The target was a response regulator receiver protein from Cyanophyceae, or possibly a single domain of it. The site comprised a short β-strand, the loop leading into it and the helices on either side.

Target sequence: MNYQKEKFTLLIANDDEDTRFLVKEALKEVRLAITSEFVENGEQVLDYLYRRGQYLGSSNWHQPDLILLDLNMPRLDGRETLTSIRSDPHLQQIPVVILTTSHRRGDILLCYRLGANSFISKPVTFEGLLEVMKTLCEYWFEIVSLPPDM

Starting sequence of the 71-residue minibinder: SSYYAVALPADYLNREGREVAFMLILSPEELEAMSREERYELFREIALARGLGEEDAEEAGREMLEQYEAQ

Predicted structure:
């Protein structure tokens, strides 16, 4: 347990200002050291990942350890964004977590077929969102990312 | 009140030989509206969608159902 990564980078893509604010507030309550970057659409996700557009030459850039991705966004939606990420060998390993208001079986299965690593029904309360964010960060940053036995 | 999280252990491989890890988080209302068989089938189908073979997906579905029932 002494050999965990000390800092994690989370990229959050959501076009709803209130959702971005609540996620930011929930992350303050998570015990891990998380650097978070917020973008508003799928084009900005790809611009960040490829270090282009407004992210060209950024000195504080870090590749995300996890992407939290909304499905319904302008410009490039979450399904198109996920597909683009999974089609690139340099990006395809990054865990992508879908956060959406849908809980339809068809939407769930489509997201996993496209390569999503998690599907989350968006909580309606801050307490629910906080619980989800803690569970998500614990699983993806502590359990899945544990160092190999040495 | 709590959301239910069901996760696949990271020791399964897809047809391309890569490790598969996934998690599903739904509200209690959404999961409680399903029968036990419907929950199992959803978990098994997610595993298939992520590229597990049929036998591994059946095992994964049972493991995820056990996780849910232990909560």
């Amino acid at each position: 347990m002494n050999y965990q990564k000390e800092k994690f980078t989370l990229l959050i893509a959501n076009d709803d200002e209130d959702t971005r604010f609540l996620v930011k507030e929930a992350l303050k309550e998570v015990r891990l050291a998380i650097t978070s970057e917020f973008v508003e659409n799928g084009e900005q996700v790809l611009d960040y990942l490829y270090r282009r557009g407004q992210y060209l030459g950024s000195s504080n850039w870090h590749q995300p350890d996890l992407i939290l991705l909304d499905l319904n966004m302008p410009r490039l939606d979450g399904r198109e964004t996920l597909t683009s990420i999974r089609s690139d060998p340099h990006l395809q390993q990054i865990p992508v977590v879908i956060l959406t208001t849908s809980h339809r079986r068809g939407d769930i299965l489509l997201c996993y077929r496209l390569g999503a690593n998690s599907f989350i029904s968006k909580p309606v309360t801050f307490e629910g969102l906080l619980e989800v964010m803690k569970t998500l960060c614990e699983y993806w940053f502590e359990i899945v990312s544990l160092p190999p036995d040495m | 009140s709590s959301y239910y999280a069901v996760a696949l252990p990271a020791d399964y491989l897809n047809r391309e030989g890569r490790e598969v890890a996934f998690m599903l988080i739904l509200s209690p209302e959404e999961l409680e509206a399903m029968s036990r068989e419907e929950r199992y089938e959803l978990f098994r189908e997610i595993a298939l969608a992520r590229g597990l073979g049929e036998e591994d997906a059946e095992e994964a579905g049972r493991e995820m159902l056990e996780q849910y029932e232990a909560q």

All structures and effects on binding were computed by a predictive model, and none was measured.

In the starting complex, binder M23 and I25, on the second strand, made backbone hydrogen bonds along target N117 to S121. The binder's second helix lay against the target helix spanning R105 to R113, while its N-terminal segment reached target E131, V132 and Y139. Each design was made from the best one so far, termed the reference, and compared with it.

The double mutation A5F/L8I left predicted affinity about the same. On the binder's first strand, A5 had only grazed target T135, whereas the phenylalanine lay against E131, V132 and T135. Loop position 8 kept its backbone hydrogen bond to target Y139. The added packing may have been offset by losses along the second strand, including the bond from binder I25 to target S121. Neither mutation was kept.

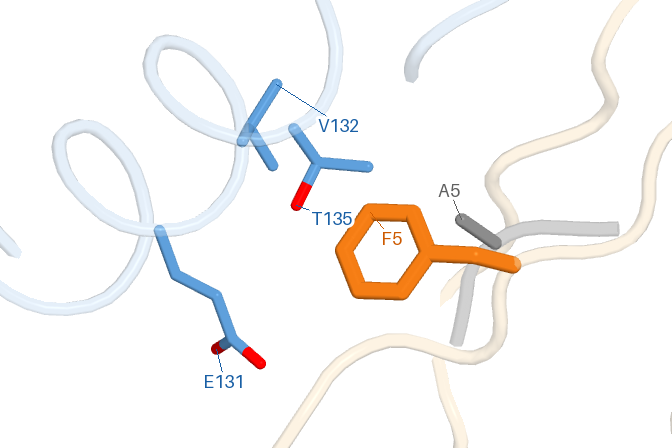
A5F beside target E131, V132 and T135, with the old side chain in gray, the new one in orange and target residues in blue. Throughout, dashed lines are the polar contacts of just the one model drawn; the description keeps to bonds found in a majority of the models.

R18L also made no appreciable difference to predicted affinity and was set aside. This loop arginine had made only marginal contact with target Q92, and leucine found no lasting partner, suggesting that the position contributed little.

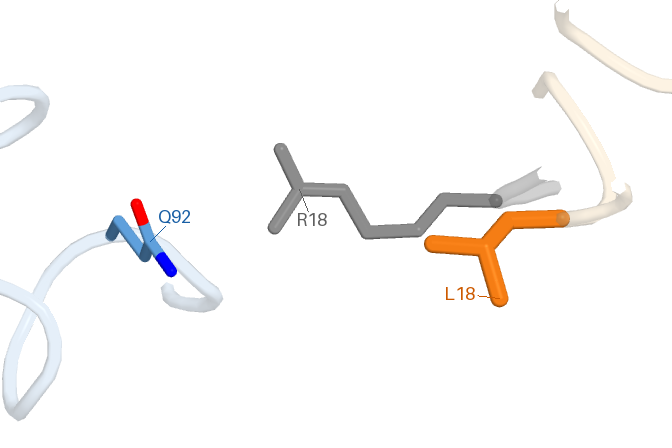
R18L, shown with target Q92.

With F22Y, predicted affinity fell, and the reference stood. In the loop before the second strand, F22 had rested against target Y112 and N117, but tyrosine retained only N117. Binder A7 and L8 also lost their contacts with target Y139, and binder A21 left target W140. The added hydroxyl may have been hard to accommodate, shifting the ring and its surroundings.

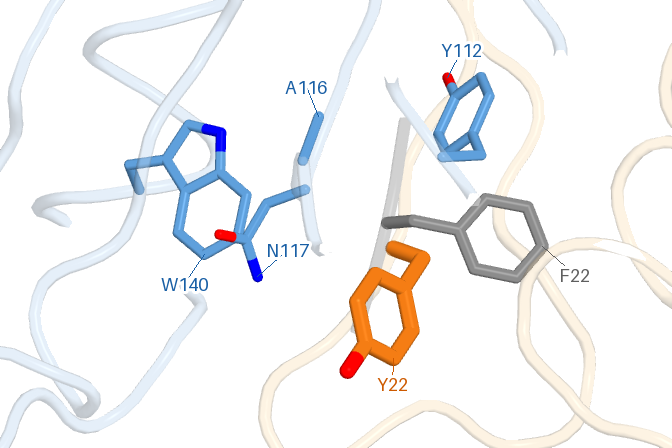
F22Y among target Y112, A116, N117 and W140.

Predicted affinity rose with E30A, and this design became the reference. The glutamate, in the first helix, had hydrogen-bonded to target H103 and S121. Alanine gave up those bonds but stayed against H103, and binder L26 gained contact with target F119. The bonds may not have repaid the cost of stripping water from a charged group, and a smaller side chain may have let the neighbouring strand settle.

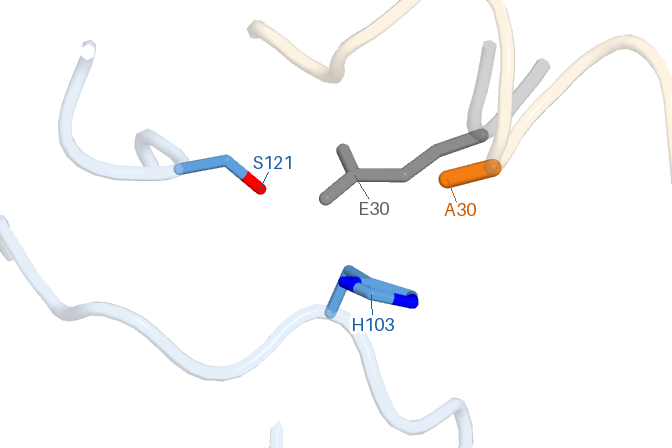
E30A next to target H103 and S121.

L8Y produced essentially no change in predicted affinity and was not retained. The hydrogen bond from this loop position to target Y139 persisted, as it had with isoleucine. Because that bond used the backbone, the choice among these side chains probably mattered little.

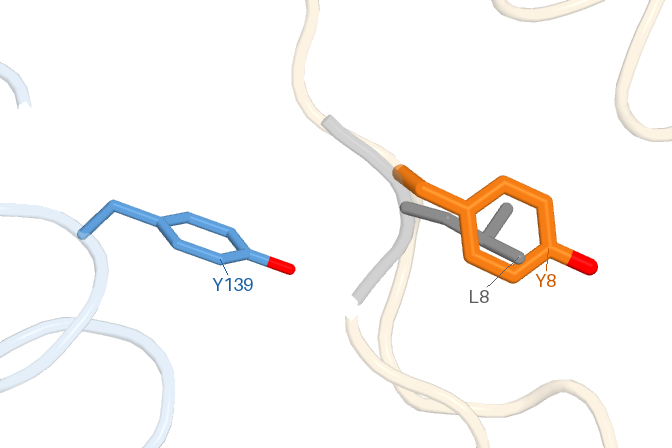
L8Y and target Y139.

I46L caused a large fall in predicted affinity and was rejected. From the second helix, isoleucine had contacted target I108 and Y112, while leucine met L109 and Y112. Binder A7, L8 and F22 also lost contacts with target Y139. The side chains are equal in size and both hydrophobic, so the fit against target I108 appeared to depend on where the chain branched.

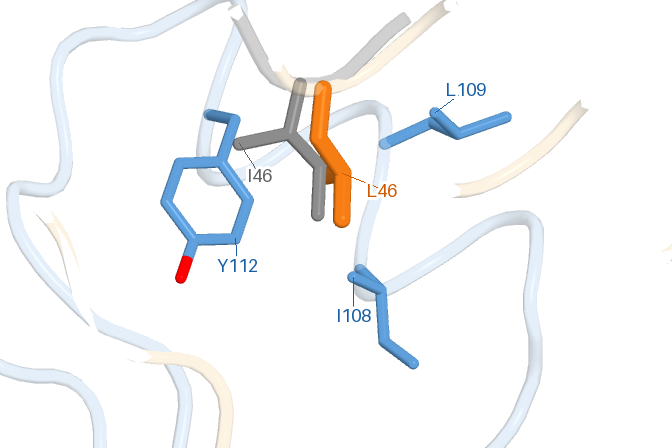
I46L with target I108, L109 and Y112.

Predicted affinity also fell sharply with R50H, which was discarded. Like arginine, histidine at this second-helix position lay against target Y112 and hydrogen-bonded to the backbone of A116, so the local contacts did not explain the result. Elsewhere, binder M23 lost its backbone bond to target F119 and binder I46 left target I108, hinting that the rigid ring disturbed the wider fit.

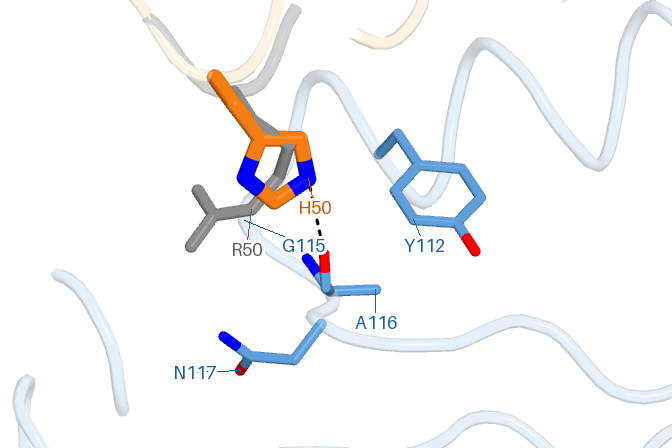
R50H near target Y112, G115, A116 and N117.

The L42N design showed a steep fall in predicted affinity, and the reference was unchanged. L42, in the second helix, had packed against target R105 and L109. Asparagine replaced this packing with a hydrogen bond to R105, and the backbone bond between binder M23 and target F119 disappeared. A short polar amide was probably a poor match for a surface formed by leucine and the aliphatic stem of arginine.

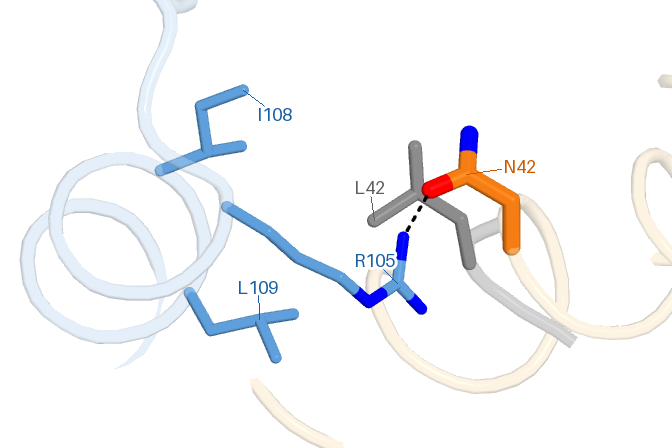
L42N alongside target R105, I108 and L109.

With M23K, predicted affinity fell far below the reference, and methionine was kept. M23 had paired with the backbone of target N117 and F119 while lying against T135 and Y139. The variant could not be placed reliably, so its contacts were unknown. A likely cause was the cost of bringing a charge into a largely nonpolar environment at the centre of the interface.

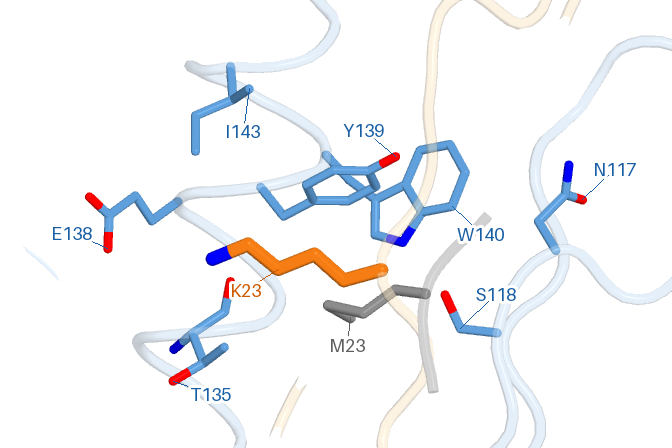
M23K laid onto the reference pose, with target residues including T135, Y139, W140 and I143.

Y3F/A21R raised predicted affinity, and both loop mutations entered the reference. Y3 had contacted target P123 and V132, whereas phenylalanine lay along the helix at E131, V132 and T135. A21 had packed against target W140 and V144, while arginine only brushed these residues, N117 and Y139. Losing the hydroxyl may have suited the ring to the helix surface, but neither mutation was tested alone, so the gain could not be assigned.

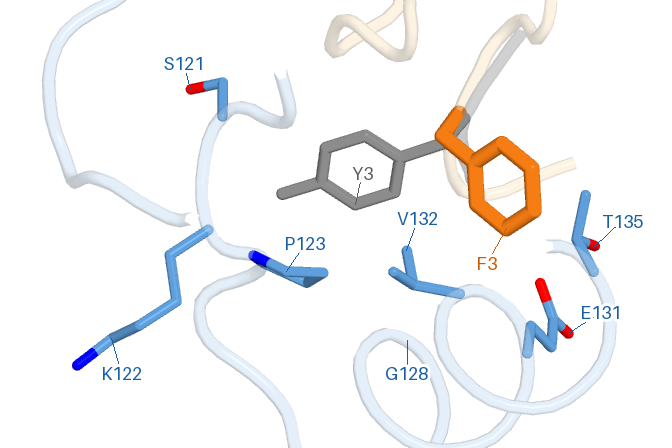
Y3F with nearby target residues including P123, E131, V132 and T135.

Predicted affinity held steady with G53S, which was not carried forward. Neither glycine nor serine at this loop position made a persistent contact with the target, consistent with a tolerant spot outside the interface.

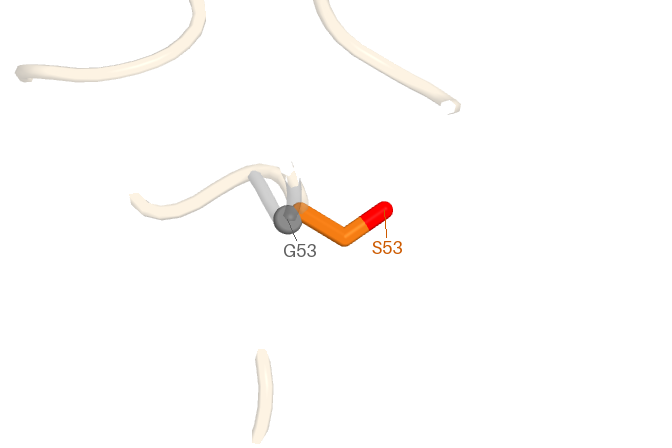
G53S, with no target residue close enough to draw.

Combining F22Y/L24F made predicted affinity fall steeply, and the pair was dropped. Binder F22 had rested on target Y112, and L24, in the second strand, on target F119. No dependable arrangement of the variant complex emerged. F22Y had already been unfavourable in an earlier background, and a bulkier residue at 24 may have added crowding beside the paired strands, although its effect was not isolated.

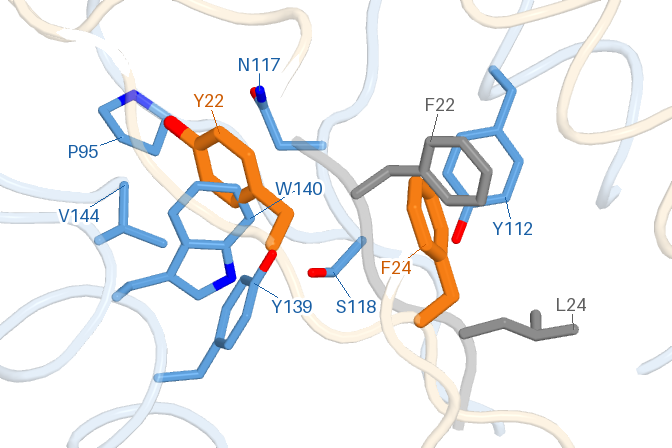
F22Y/L24F superimposed on the reference pose, with target residues including P95, Y112, N117, S118 and W140.

A5G led to a large fall in predicted affinity and was rejected. The only contact lost was alanine's slight touch on target T135, which seemed too little to account for the effect. Glycine is flexible and a poor strand former, so it may have loosened the binder's first strand. This would also fit the earlier tolerance of phenylalanine, which suits strands.

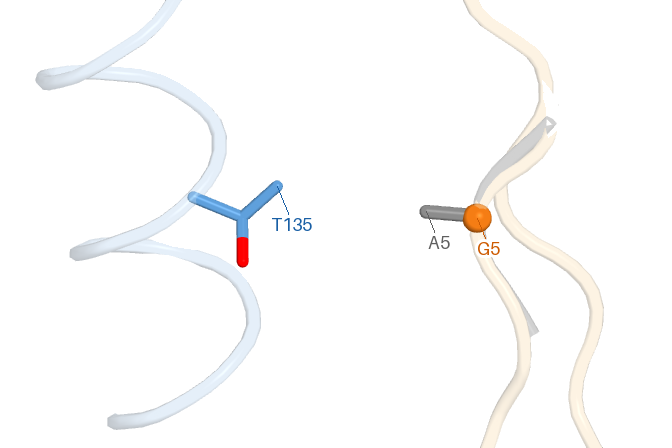
A5G beside target T135.

With L31F, predicted affinity rose, giving a new reference. Neither side chain at this first-helix position steadily touched the target, but binder L24 and L42 both gained contact with target I108. The benefit was therefore probably indirect, with the larger ring adjusting the binder's own packing and bringing its interface residues closer to the target.

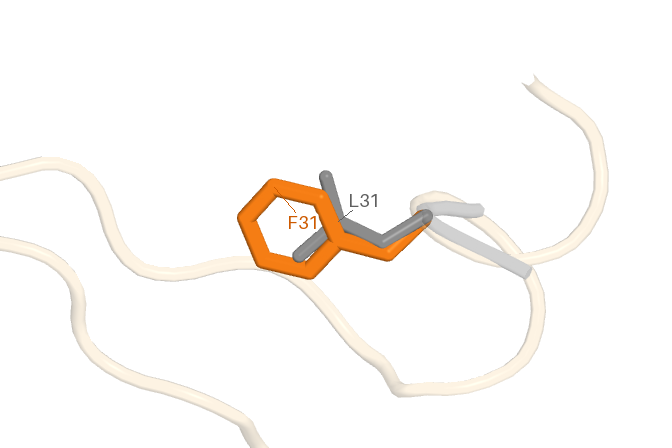
L31F, with no target residue within drawing range.

Predicted affinity fell heavily with E45S, so glutamate stayed. From the second helix, E45 had formed a salt bridge with target R105 and packed against L109. The variant's position on the target was uncertain. Serine is uncharged and much shorter, and presumably could replace neither interaction.

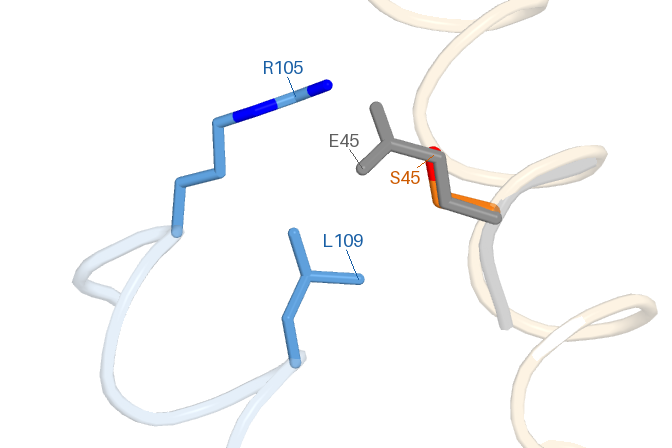
E45S overlaid on the reference pose, with target R105 and L109.

R50S left predicted affinity largely unchanged and was not adopted. Serine lost the hydrogen bond to the backbone of target A116 and only skimmed Y112, while binder F22 gained contact with target N117. The arginine's contacts thus appeared dispensable. The earlier fall with histidine more likely reflected an ill-fitting ring than the loss of arginine, although the references differed.

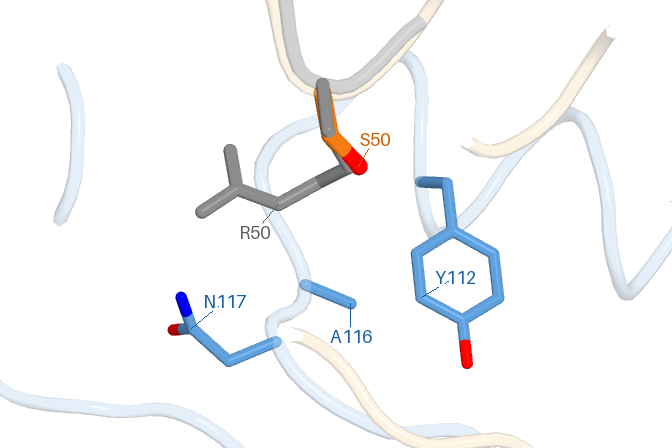
R50S with target Y112, A116 and N117.

The best design overall carried Y3F/A21R/E30A/L31F. Its predicted affinity was far above that of the starting design, and its interface was modelled with confidence.

Its sequence was: SSFYAVALPADYLNREGREVRFMLILSPEAFEAMSREERYELFREIALARGLGEEDAEEAGREMLEQYEAQ

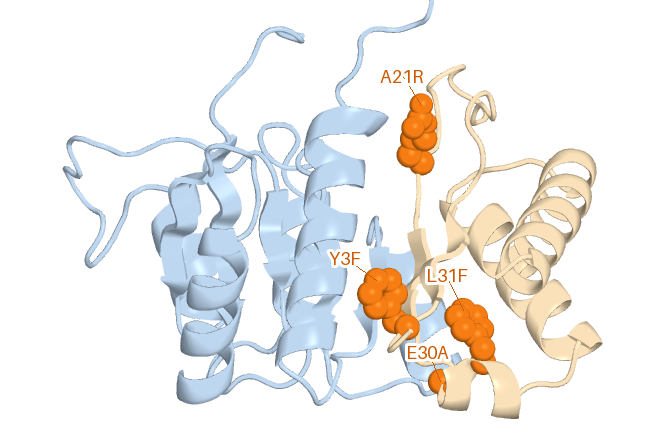
The whole final complex, with the target in pale blue, the binder in pale orange and side chains that differ from the start as orange spheres.

Taken together, the predictions favoured a binder whose residues 23 to 25 paired with the backbone of target N117 to S121, surrounded by nonpolar side chains. Binder F22 lay on target Y112, M23 on target Y139, I25 on target I120, and L24 and L26 on target I108 and F119. On the second helix, they favoured leucine at 42 and β-branched isoleucine at 46 against the patch around target I108, with glutamate at 45 opposite target R105. A small residue at binder position 30 and an aromatic one at 31 were preferred, as was F3 together with R21. Binder positions 8, 18 and 53 tolerated the mutations tried, and position 50 accepted serine. The predictions argued against glycine at 5, tyrosine at 22, lysine at 23, short polar residues at 42 or 45, leucine at 46 and histidine at 50.